Substitutions in a minibinder against a C-type lectin domain

The target is a C-type lectin domain-containing protein from Percomorphaceae.

Target sequence: MVKCHFDKVLILKKKTNNKNEKTKKQEICSHYAQQGWLYFNGSFYYISSITKSWQDSRDDCLQRGAVLAIISNTEEQEFIRLQQKVMWIGLTDRETEGVWKWVDETPMTASFWYSGEPNNFNGRNEDCVVINHNYDYENNWNDAACENLNFWLCEKDM

Starting binder sequence: MSIEEQKVRAQNNIDKLSELIEEIADVVESGDVSEDAREELFSLAERLIKVRSMFELELMRLSQ

Predicted structure:
């Protein structure tokens, strides 16, 4: 398990608030660990133990005060790959076919598609993205029908 | 070197990098530094955080 770091330098850069944060930071780290969340590089991650559609998974993350995971860099992708699960992430092209956007509406800048993906094979709208552990490669994203049932990954920034 | 020794070394590197990152934060918070130096110190801290993440991933790989 990766140790929960509370890097003061990131707080100073963001101009986020404020005081008396050291003691509360330990409480936050302990709280999320007790709730079964993983920590990596400034974010907490929740892996579901049941399966849902992409939309129901997105709604579940929102109810937890989190979002379906947004993968911004190689280190985050490698951390998630090491969890060795097939999971929904927060990437979709449901709004405009072929235009992939994260659930926070930002465009995709880093991508880790498995070779030959994305594809709309069978003429199906495969508009949602899973990380497919079965490939065990850095590039393991696959597009899938959003109504399929999969485990999912929530992310919450610290 | 055994897997356990490799884990100890990775953890030691993580701890040392965390100390350096905190020292940079202390200089930024309480130091009398120029705006240019402040920006460079943030950039340096972010690079150190990235390297620390690499050792954290190594430790995770060694832990399977």
């Amino acid at each position: 398990m990766v140790k929960c770091h509370f890097d003061k330098v990131l707080i100073l850069k963001k101009k986020t608030n404020n005081k008396n944060e050291k003691t509360k930071k330990q409480e936050i780290c302990s709280h999320y660990a007790q709730q079964g969340w993983l920590y990596f590089n400034g974010s907490f991650y929740y892996i579901s133990s049941i399966t849902k559609s992409w939309q129901d998974s997105r709604d579940d993350c929102l109810q937890r005060g989190a979002v379906l995971a947004i993968i911004s860099n190689t280190e985050e992708q490698e951390f998630i790959r090491l969890q060795q699960k097939v999971m929904w992430i927060g990437l979709t092209d449901r709004e405009t076919e072929g235009v992939w956007k994260w659930v926070d509406e930002t465009p995709m800048t880093a991508s880790f598609w498995y070779s030959g993906e994305p594809n709309n094979f069978n003429g199906r709208n495969e508009d949602c993205v899973v990380i497919n552990h079965n490939y065990d490669y850095e590039n393991n994203w696959n597009d899938a029908a959003c109504e399929n049932l999969n485990f999912w990954l929530c992310e919450k920034d610290m | 070197m055994s897997i356990e020794e490799q884990k100890v070394r990775a953890q030691n590197n993580i701890d040392k990098l965390s100390e350096l990152i905190e020292e940079i934060a202390d200089v930024v918070e309480s130091g009398d530094v120029s705006e240019d130096a402040r920006e460079e110190l943030f950039s340096l801290a972010e690079r150190l955080i990235k390297v620390r993440s690499m050792f954290e991933l190594e430790l995770m790989r060694l832990s399977q």

Every structure and effect on binding described here is a computed estimate, and none has been measured.

How does the binder mutant D15E+E56Y+L57N compare with its parent, the best design so far and here the starting sequence?

Prediction: Computed binding goes down sharply, with no reliable pose, so the parent stays. In the parent's second helix, L57 nestles among target F40, E75, E78 and F79, while E56 touches target V2 and hydrogen-bonds to H5. Binder D15 has no steady partner. Putting polar asparagine against two aromatic rings is a likely cost, though tyrosine's bulk may contribute.

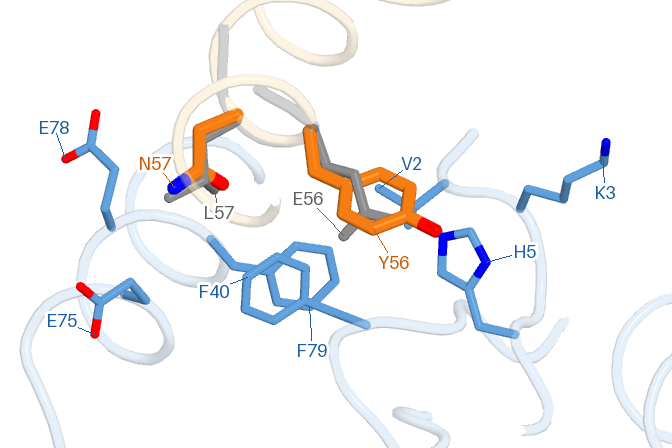
E56Y+L57N laid onto the parent's pose near target V2, H5, F40 and F79, with old side chains gray, new ones orange and target residues blue. The close-ups each come from a single predicted structure, whose polar contacts are dashed; only those that persist from model to model count as bonds in the text.

What happens with E29K+L57H?

Prediction: The calculation strongly disfavors it and finds no trustworthy pose. Binder E29, in the first helix, forms a salt bridge with target K8, and lysine would turn that attraction into repulsion. Histidine puts a polar ring in leucine's greasy site. Either could explain the loss.

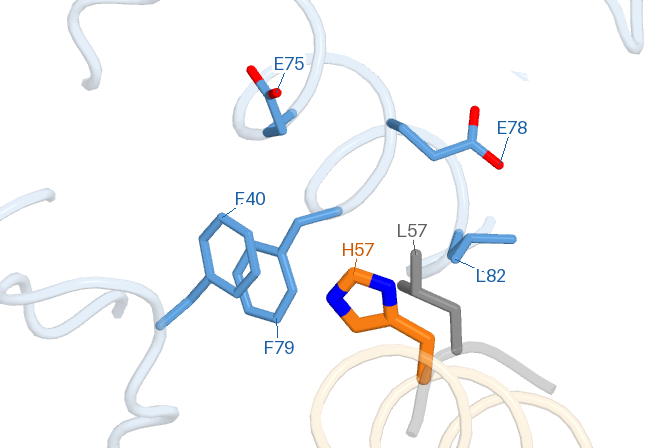
L57H beside target F40, E75, E78 and F79.

How does F42I+E46K fare?

Prediction: Computed binding goes up, and this mutant becomes the parent. In the second helix, F42 lay against target V9, L12 and K13, whereas the smaller I42 reaches only V9. K46 gives up glutamate's salt bridge to target K13 and rests on L10, presumably through its hydrocarbon stem. The thinner contacts do not readily explain the gain.

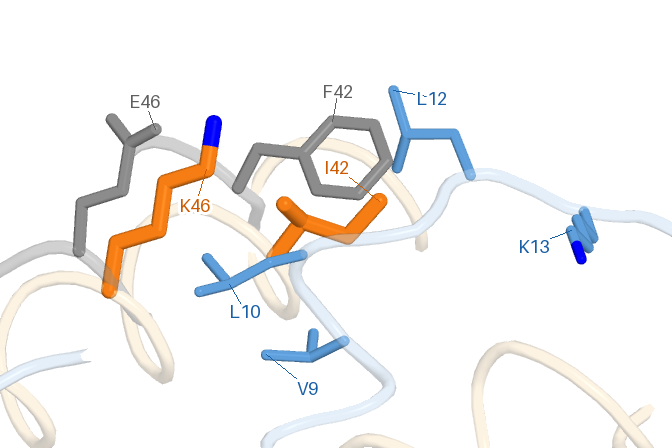
F42I+E46K with target V9, L10, L12 and K13.

What does D26N+E29D do?

Prediction: Computed binding is essentially unchanged, and the parent is kept. Both of these first-helix acids formed salt bridges with target K8. Neutral N26 hydrogen-bonds to it instead, while the shorter D29 only grazes it and leaves target T16. These particular bridges appear dispensable when the replacements remain polar.

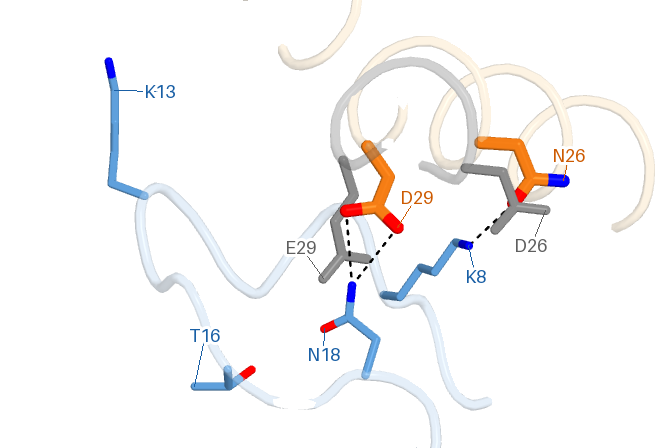
D26N+E29D with target K8, K13, T16 and N18.

What about E29M+R52K?

Prediction: This mutant is heavily disfavored by the calculation and has no dependable pose. Methionine cannot pair with target K8 as E29 did. Binder R52, in the second helix, lies against target H5 and bridges to D7; lysine keeps the charge but lacks arginine's flat, hydrogen-bonding tip. Since loosening the K8 contact was just tolerated, R52K is the likelier cause.

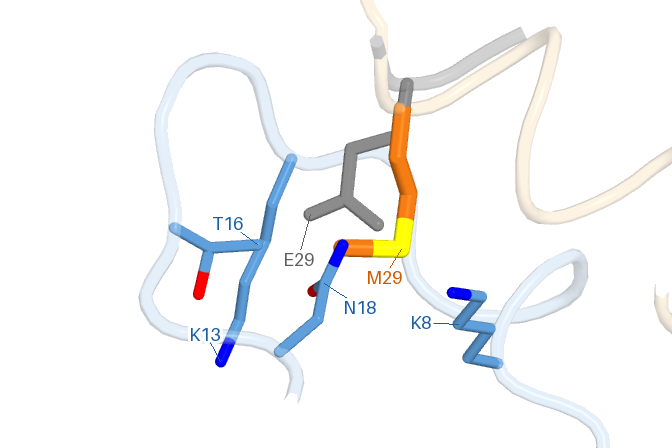
E29M laid onto the parent's pose near target K8 and T16.

Does E56H+Q64L change anything?

Prediction: The calculation rates it about level with the parent, which stays. H56 still touches target V2 but loses the hydrogen bond to H5. At the binder's tip, L64 leans on target Q84 where glutamine hydrogen-bonded to Q84 and the L82 backbone. Binder M60 shifts from target L82 to F40, and binder I42 and R52 lose their packing on target V9 and H5. The lost hydrogen bonds seem inessential.

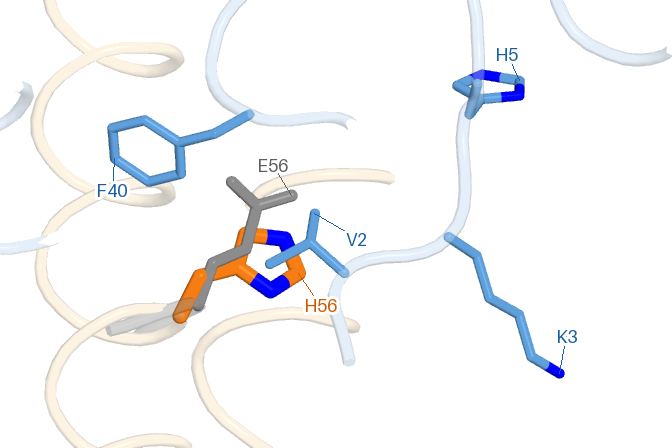
E56H with target V2, K3, H5 and F40.

What is the effect of D32N+S53A?

Prediction: The pair is favored by the calculation and is carried forward. Binder residue 32 sits in a loop, without steady target contact before or after. In the second helix, S53 touched target F40, and A53 touches both F40 and N41. Alanine plausibly suits the aromatic surface and the helix better than serine, although neither substitution is tested alone.

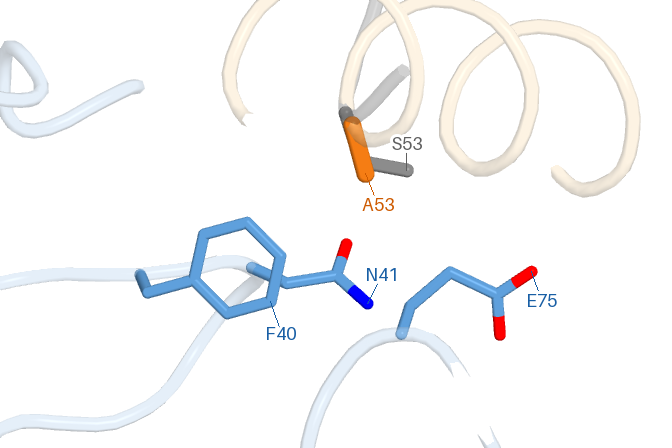
S53A with target F40, N41 and E75.

How does R38K+R52M compare?

Prediction: Computed binding drops steeply, and the mutant is set aside. Binder R38, early in the second helix, only brushed target L12 and K15, and K38 has no steady contact. M52 still lies against target H5 but cannot bridge to D7, which suggests that packing alone is insufficient here.

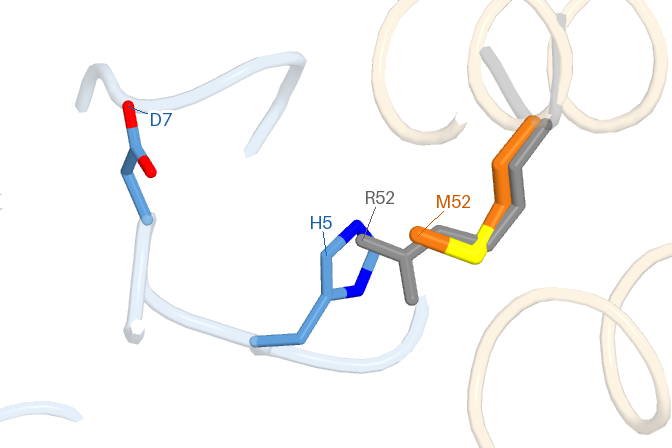
R52M with target H5 and D7.

What comes of A25R+K50A?

Prediction: The calculation disfavors it by a wide margin and settles on no clear pose. Binder A25 fits against target K8 and V9, where arginine would add bulk and positive charge beside a lysine. On the second helix, alanine removes K50's packing and salt bridge with target E75. Both changes could hurt.

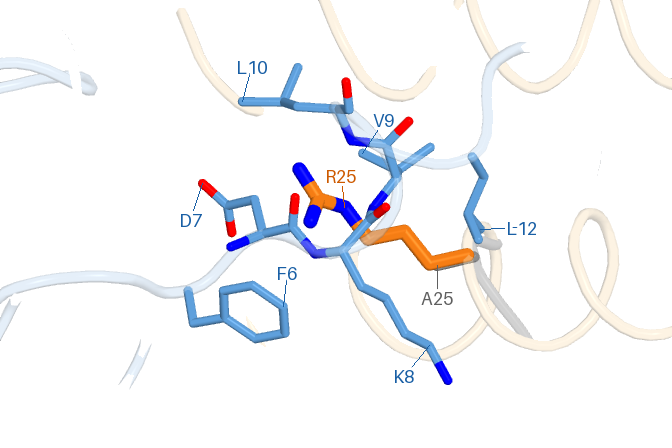
A25R laid onto the parent's pose near target D7, K8 and V9.

What does the calculation make of D26E+R61N?

Prediction: It is strongly disfavored, with no convincing pose. D26E preserves the charge facing target K8. Near the end of the second helix, R61 bridges to target E78 and lies on L82, and short, neutral asparagine is poorly equipped for either role. That makes R61N the more plausible liability.

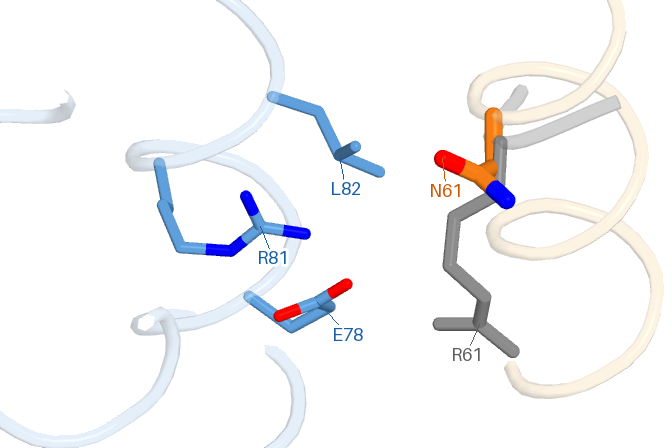
R61N with target E78, R81 and L82.

And D26Q+A53Q?

Prediction: Computed binding falls a long way, and the pose is uncertain. Q26 removes the charge paired with target K8, but neutral asparagine was tolerated there earlier. Binder A53 sits close against target F40 and N41, so the longer glutamine probably crowds the site.

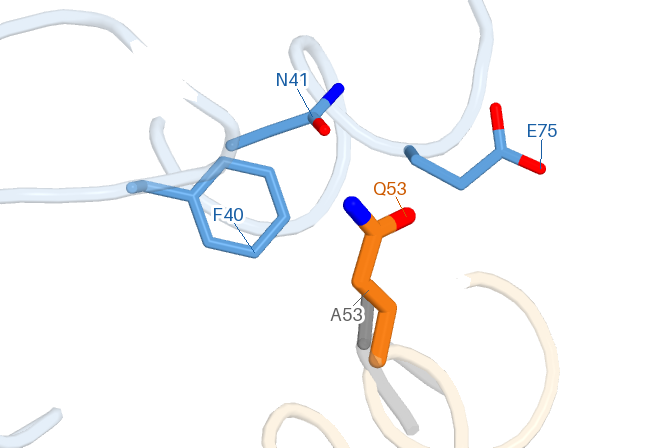
A53Q with target F40, N41 and E75.

How does M54Y+L57K perform?

Prediction: The calculation puts it far below the parent, without a reliable pose. Binder M54 only skims target E75, so tyrosine's effect is hard to judge. Lysine at 57 might seem suited to target E75 and E78, but it would bring a charge against F40 and F79, where leucine's nonpolar surface probably matters more.

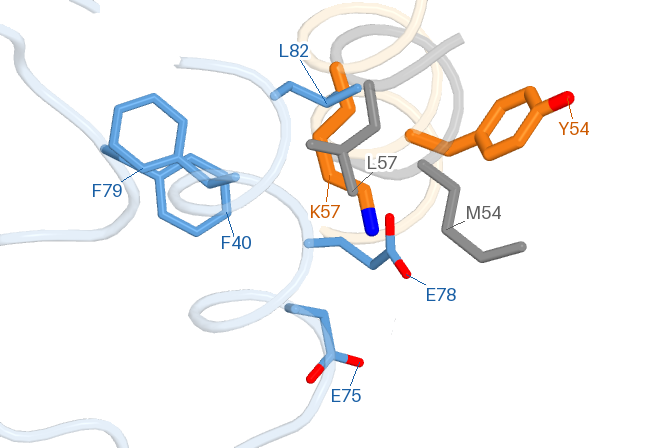
M54Y+L57K with target F40, E75, E78 and F79.

What follows from K46R+I49F?

Prediction: Computed binding goes down markedly. Binder K46 rested on target L10, whereas R46 brings its positive charge near target K13. F49 keeps isoleucine's contacts with target D7 and L10 and adds V9, but binder A53 loses target N41. Repulsion, or a ring wedging the helix outward, could outweigh the added contact.

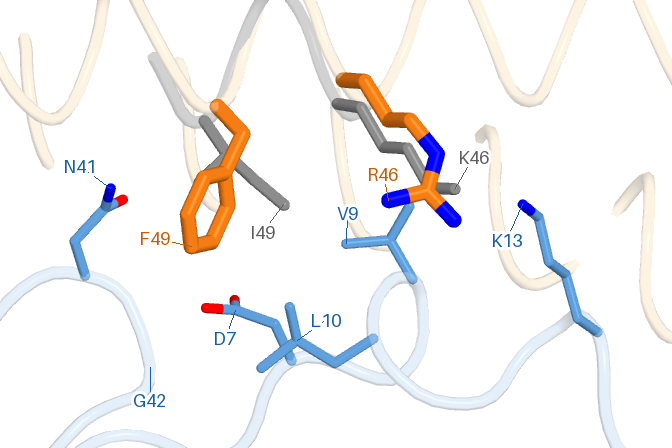
K46R+I49F with target D7, V9, L10 and K13.

What happens with V28I+A45G+M54R?

Prediction: Computed binding goes up, making this the new parent. In the first helix, I28 keeps valine's contact with target L12. In the second, G45 all but loses alanine's contact with target V9, and R54 forms a salt bridge with E75, which methionine hardly reached. Binder E29 and I42 also gain packing on target K8 and K13, respectively. The new bridge is an appealing explanation, but it is not isolated.

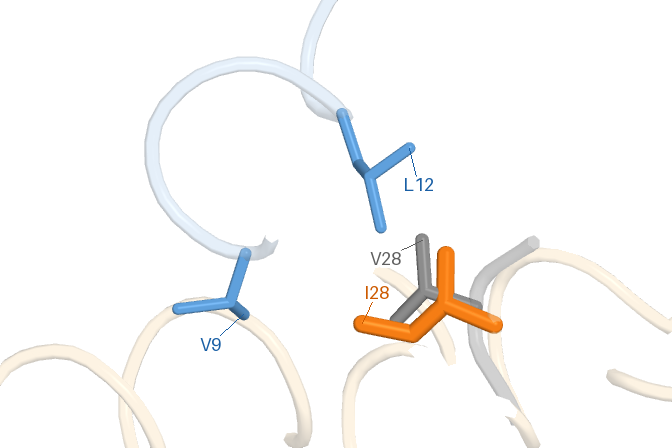
V28I with target V9 and L12.

How does R54F+L57A+M60A fare?

Prediction: It is sharply disfavored by the calculation, which gives no credible pose. F54 cannot bridge to target E75. The alanines cut back binder L57 and M60, which together covered target F40, F79 and L82. The mutant presumably loses both a charge pair and much of its hydrophobic fit.

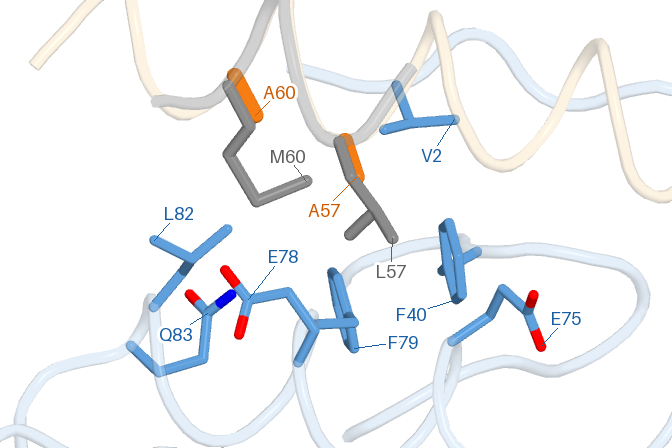
L57A+M60A laid onto the parent's pose near target F40, F79 and L82.

What does R38Q+V51A do?

Prediction: The calculation favors it, and both substitutions are kept. In this parent R38 hydrogen-bonded to the backbone of target L12, while Q38 has no steady contact. Binder residue 51 has none as valine or alanine. Elsewhere, binder R52 gains a hydrogen bond to target H5, and R54 packs against E75. The benefit seems indirect, perhaps from better seating of the second helix.

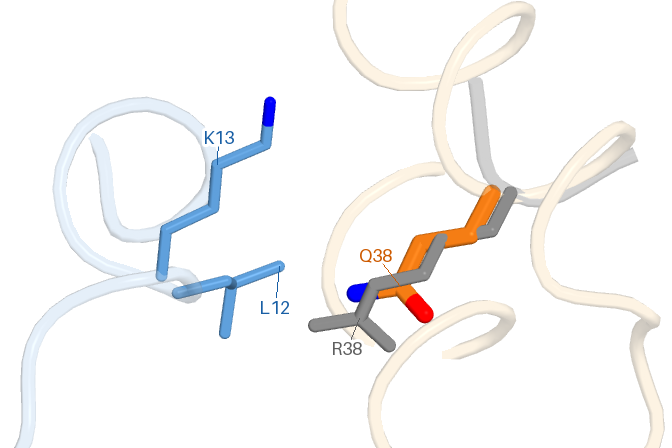
R38Q with target L12 and K13.

What about G45I+R52T?

Prediction: Computed binding goes down greatly, and the parent stays. I45 only grazes target V9 and L12, while short T52 loses arginine's hold on target H5 and D7. The binder shifts: its S18 and I21 meet target K3 and H5, and its K46 nears the like charge of target K13. Binder I21, A25 and E29 lose contacts with target D7, V9 and K8, respectively. Losing the arginine is a likely cause, though added bulk at 45 may contribute.

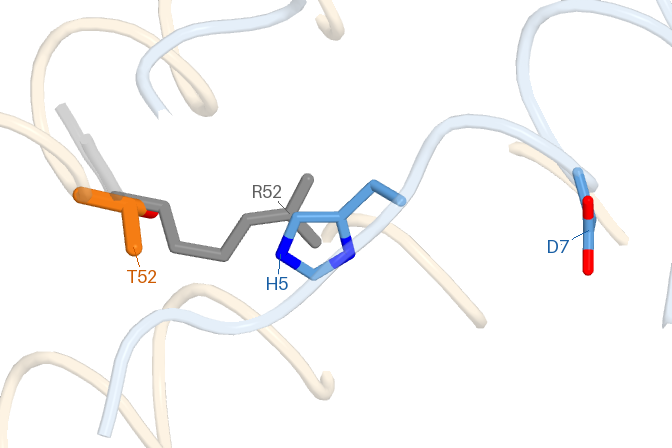
R52T with target H5 and D7.

How does K50R+L57R compare?

Prediction: The calculation strongly disfavors it, leaving the pose unresolved. Binder K50 lay against target E75, and arginine preserves its charge. R57 would force a charged group toward target F40 and F79. As with lysine, the neighboring acids apparently cannot make up for losing leucine.

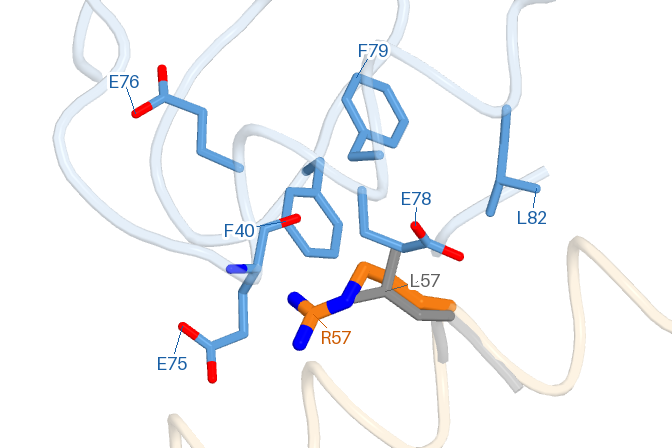
L57R laid onto the parent's pose near target F40, E75, E78 and F79.

The best design overall carries V28I+D32N+R38Q+F42I+A45G+E46K+V51A+S53A+M54R. Its computed binding is far above the starting design's, and its interface is predicted with confidence.

Final binder sequence: MSIEEQKVRAQNNIDKLSELIEEIADVIESGNVSEDAQEELISLGKRLIKARARFELELMRLSQ

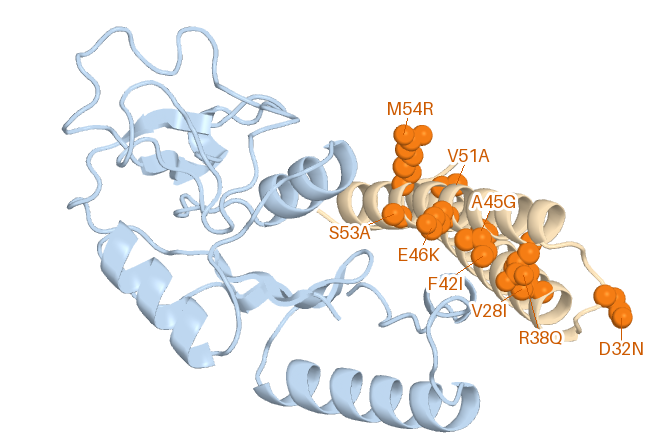
The final complex, with the target pale blue, the binder pale orange and side chains that differ from the start as orange spheres.

What does this target want from a binder?

The predictions favor nonpolar side chains over target F40, F79 and L82: leucine at binder 57, methionine at 60 and a small alanine at 53. Alongside them, they favor long, positive side chains: binder R52 for target D7 and H5, R54 and K50 for target E75, and R61 for target E78. Binder I21, A25, I28 and I49 cover the target's D7 to L12 stretch. Binder E22, D26 and E29 pair with target K8, though milder polar replacements at 26 and 29 are tolerated, as are the changes tried together at 56 and 64.

Every mutant replacing L57 or R52 is strongly disfavored. The predictions also argue against bulk at binder 25, 49 and 53, shortening R61, and positive charge close to target K8 or K13. Because substitutions always come in combination, each of these preferences is an inference.